Substitutions in a minibinder against histidine ammonia-lyase

The target is histidine ammonia-lyase from Enterobacteriaceae, possibly a single domain of it.

Target sequence: MKSLTLIPGQLSLSQLRDIYSHPVNITLDSGAFAAIDESVACVNAILAEGRTAYGINTGFGLLAQTRISTEDLENLQRSLVLSHAAGVGEPLDDDLARLIMVLKINSLSRGFSGIRLSVIQALIGLVNAGVTPWIPAKGSVGASGDLAPLAHMSLTLLGEGKARVRGGDWLPATEALRQVGLEPITLAAKEGLALLNGTQASTAFAPARSVRSRGSVRLRGRLRGVNHRSGAGLTSSV

Starting minibinder: GDDDDDDDDDAREFMRELEAMFRIMEEFIEAARNGEPPPTDMSLDDFIDQMETMIEKAARLGLPFQAEALREKLRMMRRIFQ

The predicted pose of the binder on its target:
């Protein structure tokens, strides 16, 4: 298994080909932690400010305000993920799902989303354990990019939907996680939105489509100068 | 059989309605957290009735995750606001 130290925003085409071509072990460069933690602190400060009443409290607002719990805010993020998991059709190959997950890790690690490091590490945990989320090949593409594929990816983090371990049978996500010693996570405020925003699935399809349209193995015999932006092939070379 | 394009159009329209509904629900929640009146003219009771209708639509369209999300949100809305 090949190891990769991920420095946010610095994935090369060579690294993307490696991630697509074989299982990888991701380690997030510790230089990314401060920016991630700062974005979380920013979100938490905004939420704390929002809990302070600024205007006249109505009977509607006052009673509801006392009834809103932290668990309710967490459940909103879970429900956001569930509501967008509307894909259909056959699941994506393990290699493509892995590429999507690593692209998402790379994006989230830049520290602009407000998502906790622990959630990013949970996604890294799926990659490193060889857990493949069941991501339908056919999904809606909305104004917010790749909502359905990213929602299905995120279901596995929540213990929802299906996943498989190292090319095994498709299992309920809770069972796949249990087999590799992982637990479902609970999303905090804004974390569902952070997981769903982005174009990582569409971005992953471009390299994979280039390899498939060339019809040749790039994994073993296609080096520099053969095809621009081409990744390793899906089949053995000559 | 059925026209697969018509079924896909129904699911896409449902998803647009769902996103709009969740945005309104977020406005109810945020306004409540801030002690402010909601910024929408829709009554809470009408909104809850709309959520119940959408649960039935999700079931008819074979969208189980959306139906589950709606049920979770409906339970939360009733507890907080009713």
């Amino acid at each position: 298994m090949k190891s990769l130290t991920l420095i946010p925003g610095q994935l090369s085409l060579s690294q993307l080909r490696d991630i697509y071509s074989h299982p990888v072990n991701i380690t997030l460069d510790s230089g990314a932690f401060a920016a991630i933690d700062e974005s979380v602190a920013c979100v938490n400060a905004i939420l704390a400010e929002g809990r302070t009443a600024y205007g006249i409290n109505t009977g509607f607002g006052l009673l509801a305000q006392t009834r809103i719990s932290t668990e309710d805010l967490e459940n909103l993020q879970r429900s956001l993920v569930l509501s967008h998991a509307a894909g259909v059709g056959e699941p994506l190959d393990d290699d493509l799902a892995r590429l999507i997950m690593v692209l998402k890790i790379n994006s989230l690690s830049r520290g602009f989303s407000g998502i906790r490091l622990s959630v990013i590490q949970a996604l890294i945990g799926l990659v490193n354990a060889g857990v493949t989320p069941w991501i339908p090949a056919k999904g809606s593409v909305g104004a917010s990019g790749d909502l359905a594929p990213l929602a299905h990816m995120s279901l596995t983090l929540l213990g929802e939907g299906k996943a498989r371990v190292r090319g095994g049978d498709w299992l309920p996500a809770t069972e796949a996680l249990r087999q590799v010693g992982l637990e479902p996570i609970t999303l905090a405020a804004k974390e569902g939105l952070a997981l769903l925003n982005g174009t990582q699935a569409s971005t992953a399809f471009a390299p994979a489509r280039s390899v498939r349209s060339r019809g040749s193995v790039r994994l073993r015999g296609r080096l520099r100068g053969v095809n621009h932006r081409s990744g390793a092939g899906l089949t053995s070379s000559v | 059989g059925d026209d697969d394009d018509d079924d896909d159009d129904d699911a896409r329209e449902f998803m647009r309605e769902l996103e709009a509904m969740f945005r309104i629900m977020e406005e109810f929640i945020e306004a409540a957290r801030n002690g402010e009146p909601p910024p929408t003219d829709m009554s809470l009771d009408d909104f809850i009735d709309q959520m119940e209708t959408m649960i039935e639509k999700a079931a008819r369209l074979g969208l189980p995750f959306q139906a589950e999300a709606l049920r979770e949100k409906l339970r939360m809305m009733r507890r907080i606001f009713q």

All structures and binding outcomes here are computed, not measured.

Step 1. The combination p.Arg33Thr + p.Phe65Val + p.Arg79Ser is predicted to be very damaging. In the starting binder, Arg33 makes a backbone hydrogen bond to target Gln65, Phe65 lies against target Leu82 and Leu155, and Arg79 forms a salt bridge with target Asp72. All three replacements are shorter, but the variant cannot be placed reliably and no single loss can be blamed.

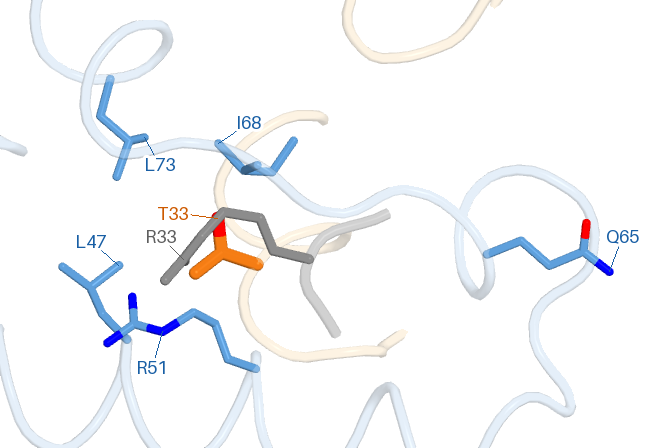
Substitution p.Arg33Thr near target Gln65 and Ile68, with the old side chain gray, the new one orange and target residues blue. Throughout, dashed lines are the polar contacts of just the one model drawn; the text follows the consensus of the predictions, so the two can differ.

Step 2. On its own, p.Ile80Gln gives a far poorer predicted binder. Binder Ile80, in the third helix, rests against target Ala64, Arg67 and Ile68. No dependable complex emerges with glutamine, plausibly because its polar amide suits this largely nonpolar contact badly.

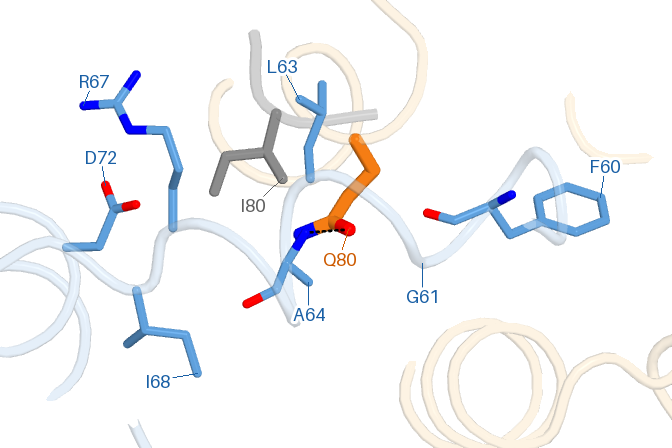
Substitution p.Ile80Gln near target Ala64, Arg67 and Ile68.

Step 3. Together, p.Arg33Asn + p.Pro37Thr + p.Gln66Trp are predicted to be severely damaging. Binder Pro37, in a loop, touches target Thr58, while Gln66 hydrogen-bonds to the target backbone at Leu82, Ser83 and Ala85. A bulky indole could disrupt those bonds, but Arg33 is also replaced and the variant's placement is uncertain, so the cause stays open.

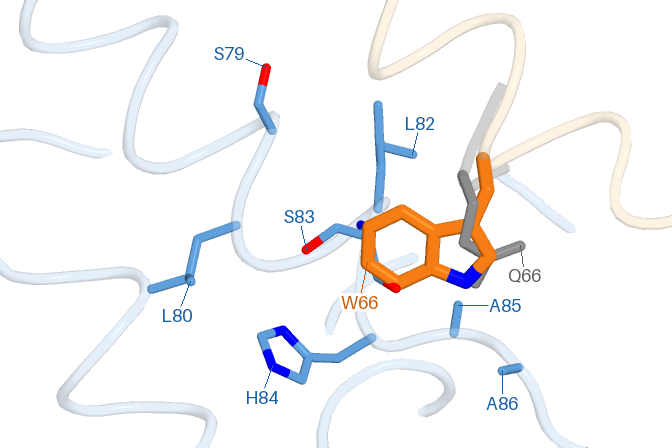
Substitution p.Gln66Trp, laid onto the earlier pose, near target Leu82, Ser83 and Ala85.

Step 4. With p.Ile29Leu + p.Ala32Gly + p.Phe65Lys, the design is a far better predicted binder and becomes the working design. In the binder's first helix, Leu29 settles against target Ile68 and Leu73, where isoleucine only grazed the surface. Gly32, like the alanine, makes little contact, and Lys65 keeps none of the phenylalanine's contacts. The whole binder shifts: its Met15 and Leu18 engage target His84, while Met15 leaves target Ala86 and Phe22 leaves target Ser83. The gain may come from this reseating and cannot be assigned to one substitution.

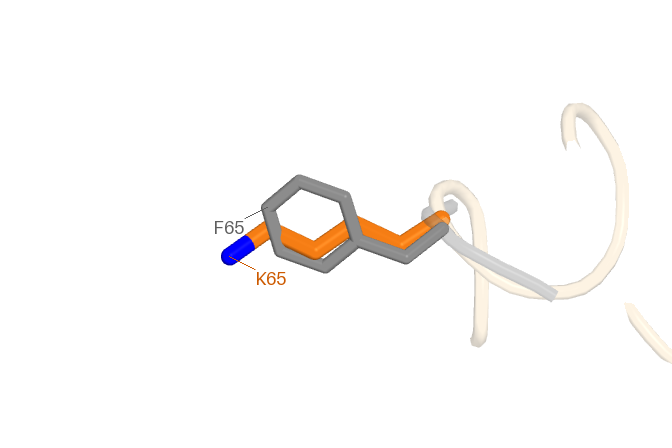
Substitution p.Phe65Lys, with the old binder laid onto the new pose and no target residue close enough to draw.

Step 5. Next, p.Glu30Val is predicted to be advantageous and is carried forward. Binder Glu30 touches target Leu47 and forms a salt bridge with target Lys190; valine keeps only the leucine contact. A nonpolar neighbor for Leu47 seems to be worth more than the ion pair, which must compete with water.

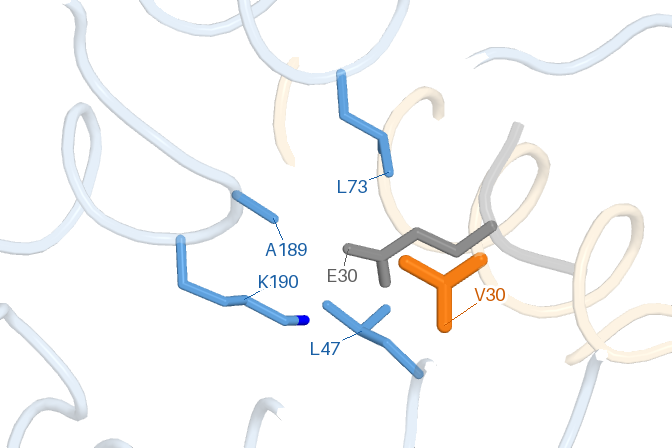
Substitution p.Glu30Val near target Leu47 and Lys190.

Step 6. The single substitution p.Arg33Gly yields a much poorer predicted binder. Although close to the like charge of target Arg51, binder Arg33 lies along target Ile68 and Leu73 and hydrogen-bonds to target Thr70. With glycine the binder adopts a different pose, in which this residue's backbone bonds to target Asn106. Arginine's long stem and polar tip probably anchor the first helix, which glycine may also weaken.

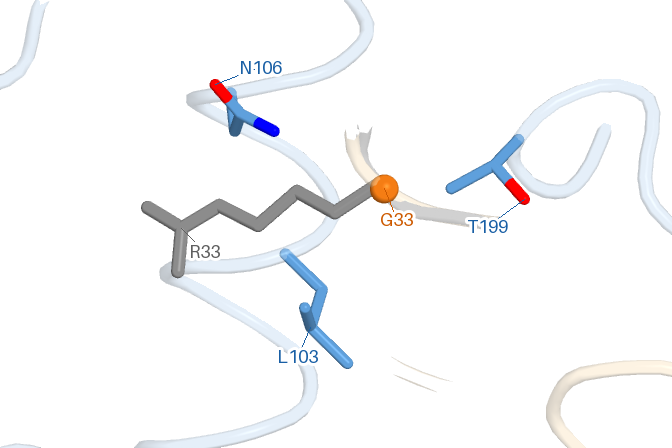
Substitution p.Arg33Gly, with the old binder laid onto the new pose, near target Leu103, Asn106 and Thr199.

Step 7. Heavy damage is predicted for p.Arg16Glu + p.Arg33Trp + p.Arg79His, which leaves no credible complex. Binder Arg16 only brushes target Leu147, but Arg33 bonds to target Thr70, and Arg79 to target Asp72 and the backbone of target Arg67. Neither ring reproduces arginine's flexible reach and steady positive charge, a likely problem, though the effects cannot be separated.

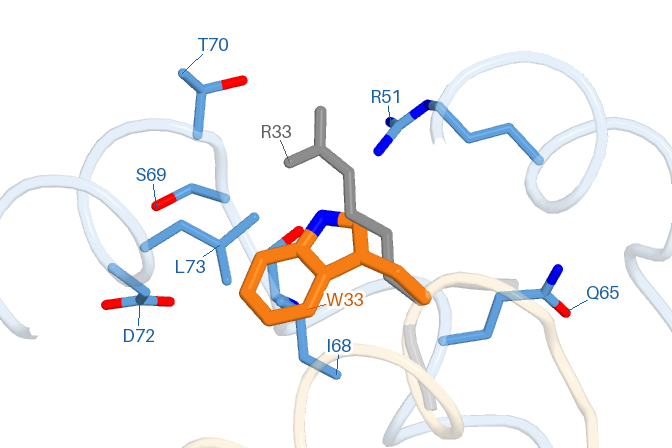
Substitution p.Arg33Trp, laid onto the earlier pose, near target Ile68, Thr70 and Leu73.

Step 8. The variant p.Arg16Gln + p.Leu18Ala + p.Phe28Met is a poorer predicted binder. Binder Gln16 loses a marginal contact, Ala18 scarcely reaches the target His84 that leucine covered, and Met28 still meets target Phe60. Elsewhere, binder Gln66 loses its hydrogen bond to target Ser83, and new contacts, including binder Leu63 with target Ala86, do not compensate. Thinner packing around His84 is one possible explanation.

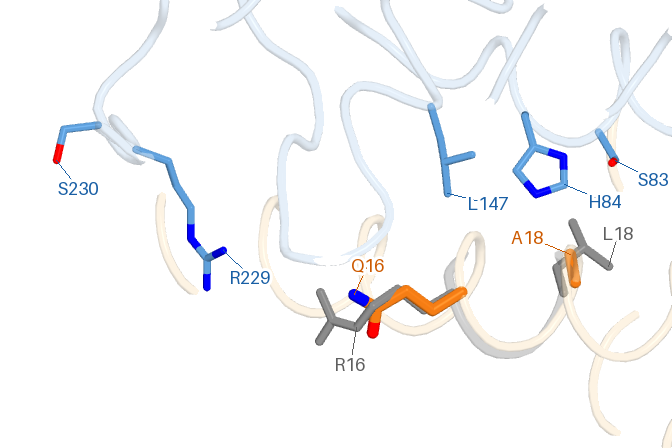
Substitutions p.Arg16Gln and p.Leu18Ala near target His84 and Leu147.

Step 9. The set p.Phe22Gln + p.Glu36Asp + p.Pro39Tyr is predicted to be highly damaging, and the binder's position becomes uncertain. Binder Phe22 covers Leu76, Ser79 and Leu80 on a target helix, whereas loop residues Glu36 and Pro39 make little or no contact. Putting an amide against those leucines is the main suspect, although the loop changes could affect the fold.

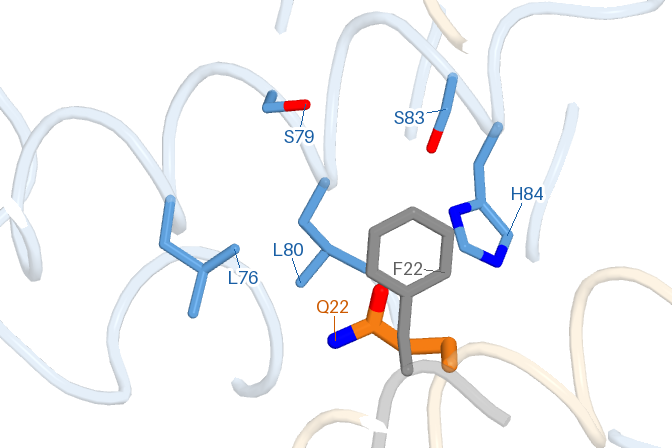
Substitution p.Phe22Gln near target Leu76, Ser79 and Leu80.

Step 10. Substitution p.Lys73Arg is predicted to be tolerated, without a gain, so the working design keeps lysine. Binder Lys73 touches target Leu76 and Ser79, and arginine retains only Ser79. Either long, positive side chain appears adequate here.

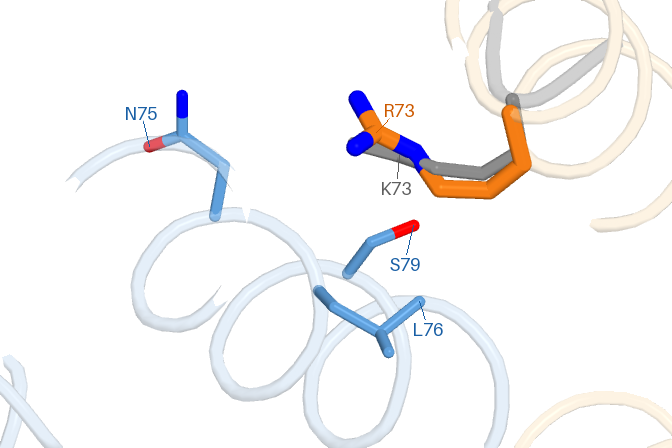
Substitution p.Lys73Arg near target Leu76 and Ser79.

Step 11. With p.Glu19Ile, predicted binding is about the same, and the change is not kept. Binder Glu19 makes a backbone hydrogen bond to target His84 and touches target Leu147 and Leu193. Isoleucine instead nestles among target Leu80, His84, Leu193 and Leu196. The extra nonpolar contact may simply offset what is lost.

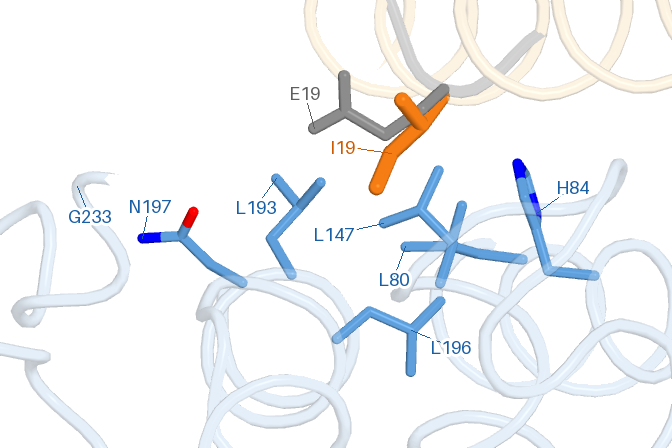
Substitution p.Glu19Ile near target Leu80, His84, Leu193 and Leu196.

Step 12. A far poorer predicted binder results from p.Arg23Tyr + p.Leu29Lys + p.Lys73Arg, with no trustworthy placement. Binder Arg23 leans on target Leu193, and Leu29 sits against target Ile68, Asp72 and Leu73. Since Arg73 is tolerated alone, suspicion falls on the other two. Burying lysine's charge between nonpolar side chains could be costly even with Asp72 nearby, but Tyr23 may contribute.

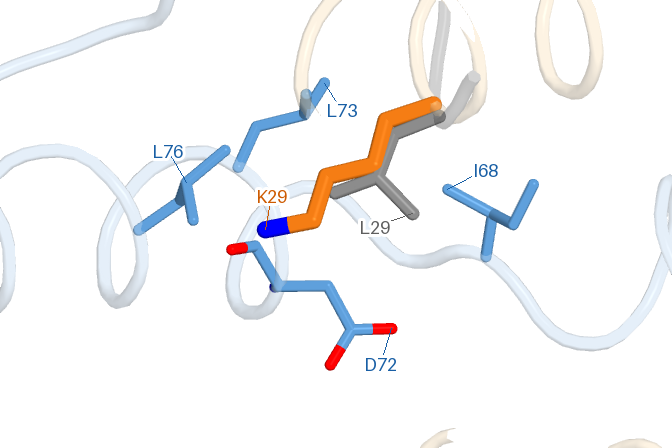
Substitution p.Leu29Lys, laid onto the earlier pose, near target Ile68, Asp72 and Leu73.

Step 13. The combination p.Asn34Ala + p.Ser43Asp + p.Ala69Ile is predicted to be advantageous, and all three enter the working design. Binder residue 34 trades contact with target Gly50 for target Ile46, while loop residue 43 stays clear of the target. Binder Ile69 reaches target Ser79, Leu82 and Ser83, where alanine made only glancing contact. Binder Glu19 also gains packing with target His84, and Lys73 leaves target Leu76. Fuller nonpolar packing is a reasonable explanation, though no substitution is isolated.

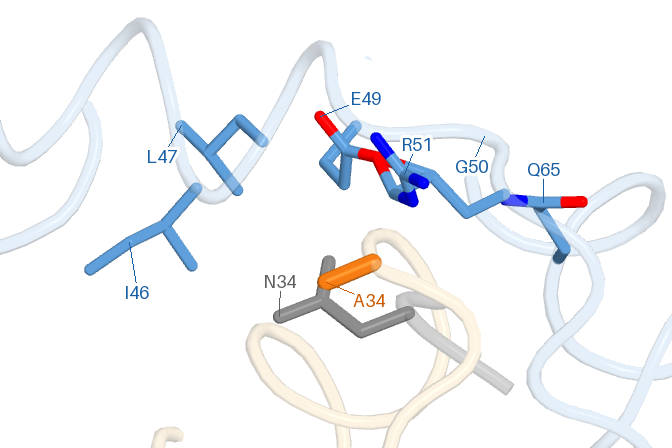
Substitution p.Asn34Ala near target Ile46 and Gly50.

Step 14. Predictions rate p.Glu26Lys + p.Gln66Arg + p.Lys73Glu as very damaging and give no reliable complex. Binder Glu26 hydrogen-bonds to target Gln77 and the backbone of target Lys190, Gln66 to the backbone of target Ser83, and Lys73 to target Ser79. Lysine at 26 cannot accept hydrogen bonds through its side chain and would bring a like charge toward Lys190. That may matter, but all three polar contacts are altered at once.

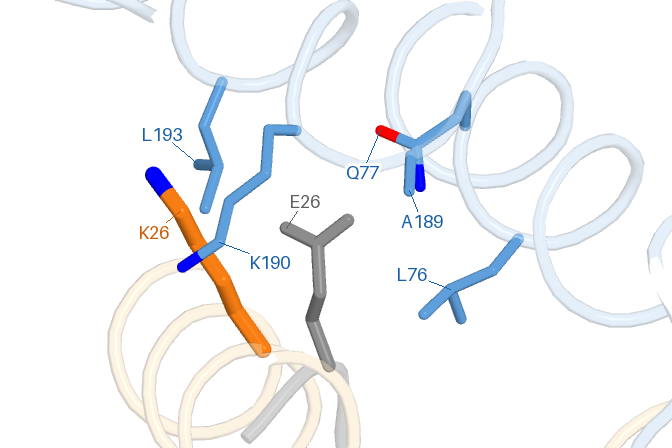
Substitution p.Glu26Lys, laid onto the earlier pose, near target Gln77 and Lys190.

Step 15. Alone, p.Phe22Pro makes a much poorer predicted binder, whose placement is unresolved. It removes the binder's aromatic ring from target Leu76, Ser79 and Leu80, and puts a residue with no backbone NH inside the first helix. Lost packing would fit step 9 as well, but helix distortion could be enough here.

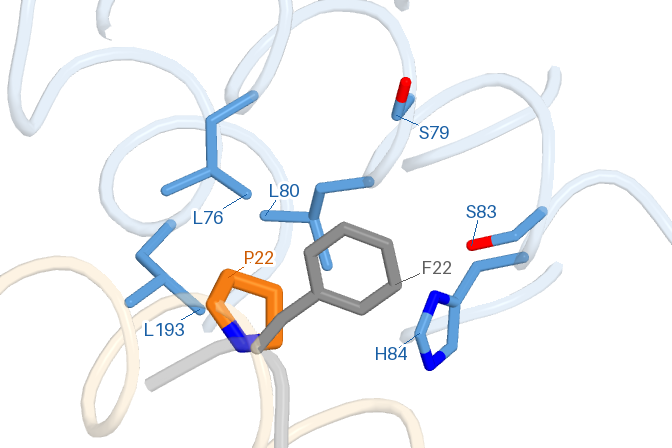
Substitution p.Phe22Pro near target Leu76, Ser79 and Leu80.

Step 16. The reversion p.Leu29Ile is predicted to be tolerated, with no real change, and leucine stays. Binder Ile29 keeps the contacts with target Ile68 and Leu73, losing only target Asp72. Either branched hydrophobe seems to serve, which suggests that the gain in step 4 owes more to the other substitutions or the shifted pose.

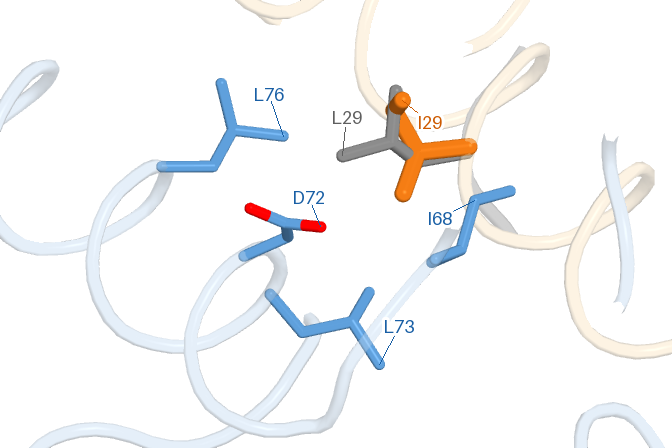
Substitution p.Leu29Ile near target Ile68, Asp72 and Leu73.

The best design overall comes from step 13 and carries p.Ile29Leu + p.Glu30Val + p.Ala32Gly + p.Asn34Ala + p.Ser43Asp + p.Phe65Lys + p.Ala69Ile. It is a far better predicted binder than the start, with a confidently modelled interface in which binder Lys65 now hydrogen-bonds to the backbone of target Leu82.

Final sequence: GDDDDDDDDDAREFMRELEAMFRIMEEFLVAGRAGEPPPTDMDLDDFIDQMETMIEKAARLGLPKQAEILREKLRMMRRIFQ

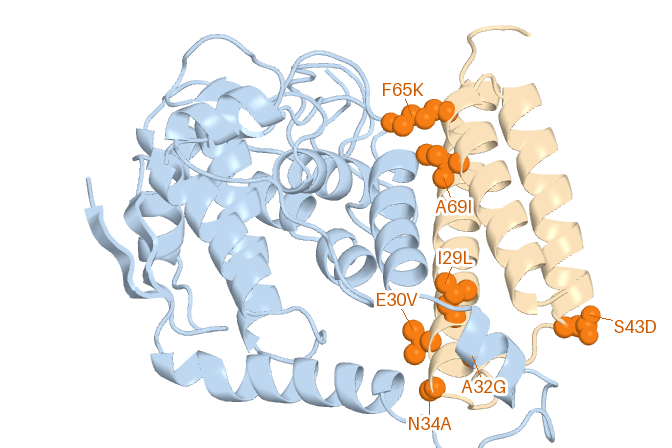
The final complex, with the target pale blue, the binder pale orange and side chains that differ from the start as orange spheres.

For this target, the predictions favor nonpolar coverage by the binder's first and third helices. Binder Phe22 covers target Leu76 and Leu80, leucine or isoleucine at 29 meets target Ile68 and Leu73, Val30 meets target Leu47, and Ile80 meets target Ala64 and Ile68. Binder Leu18 on target His84, Ala34 on target Ile46 and Ile69 on target Leu82 also look useful, though they are tested only in combinations.

Among polar residues, the clearest preference is for binder Arg33, reaching across target Ile68 to Thr70. Grouped substitutions also favor keeping binder Glu26 for target Gln77 and Lys190, Gln66 for target Ser83 and Arg79 for target Asp72. Binder position 19 accepts glutamate or isoleucine, 73 accepts lysine or arginine, and 65 needs no aromatic ring. The predictions argue against glycine at 33, proline at 22 and glutamine at 80, and less directly against polar or charged side chains at 22 and 29 or a charge reversal at 26.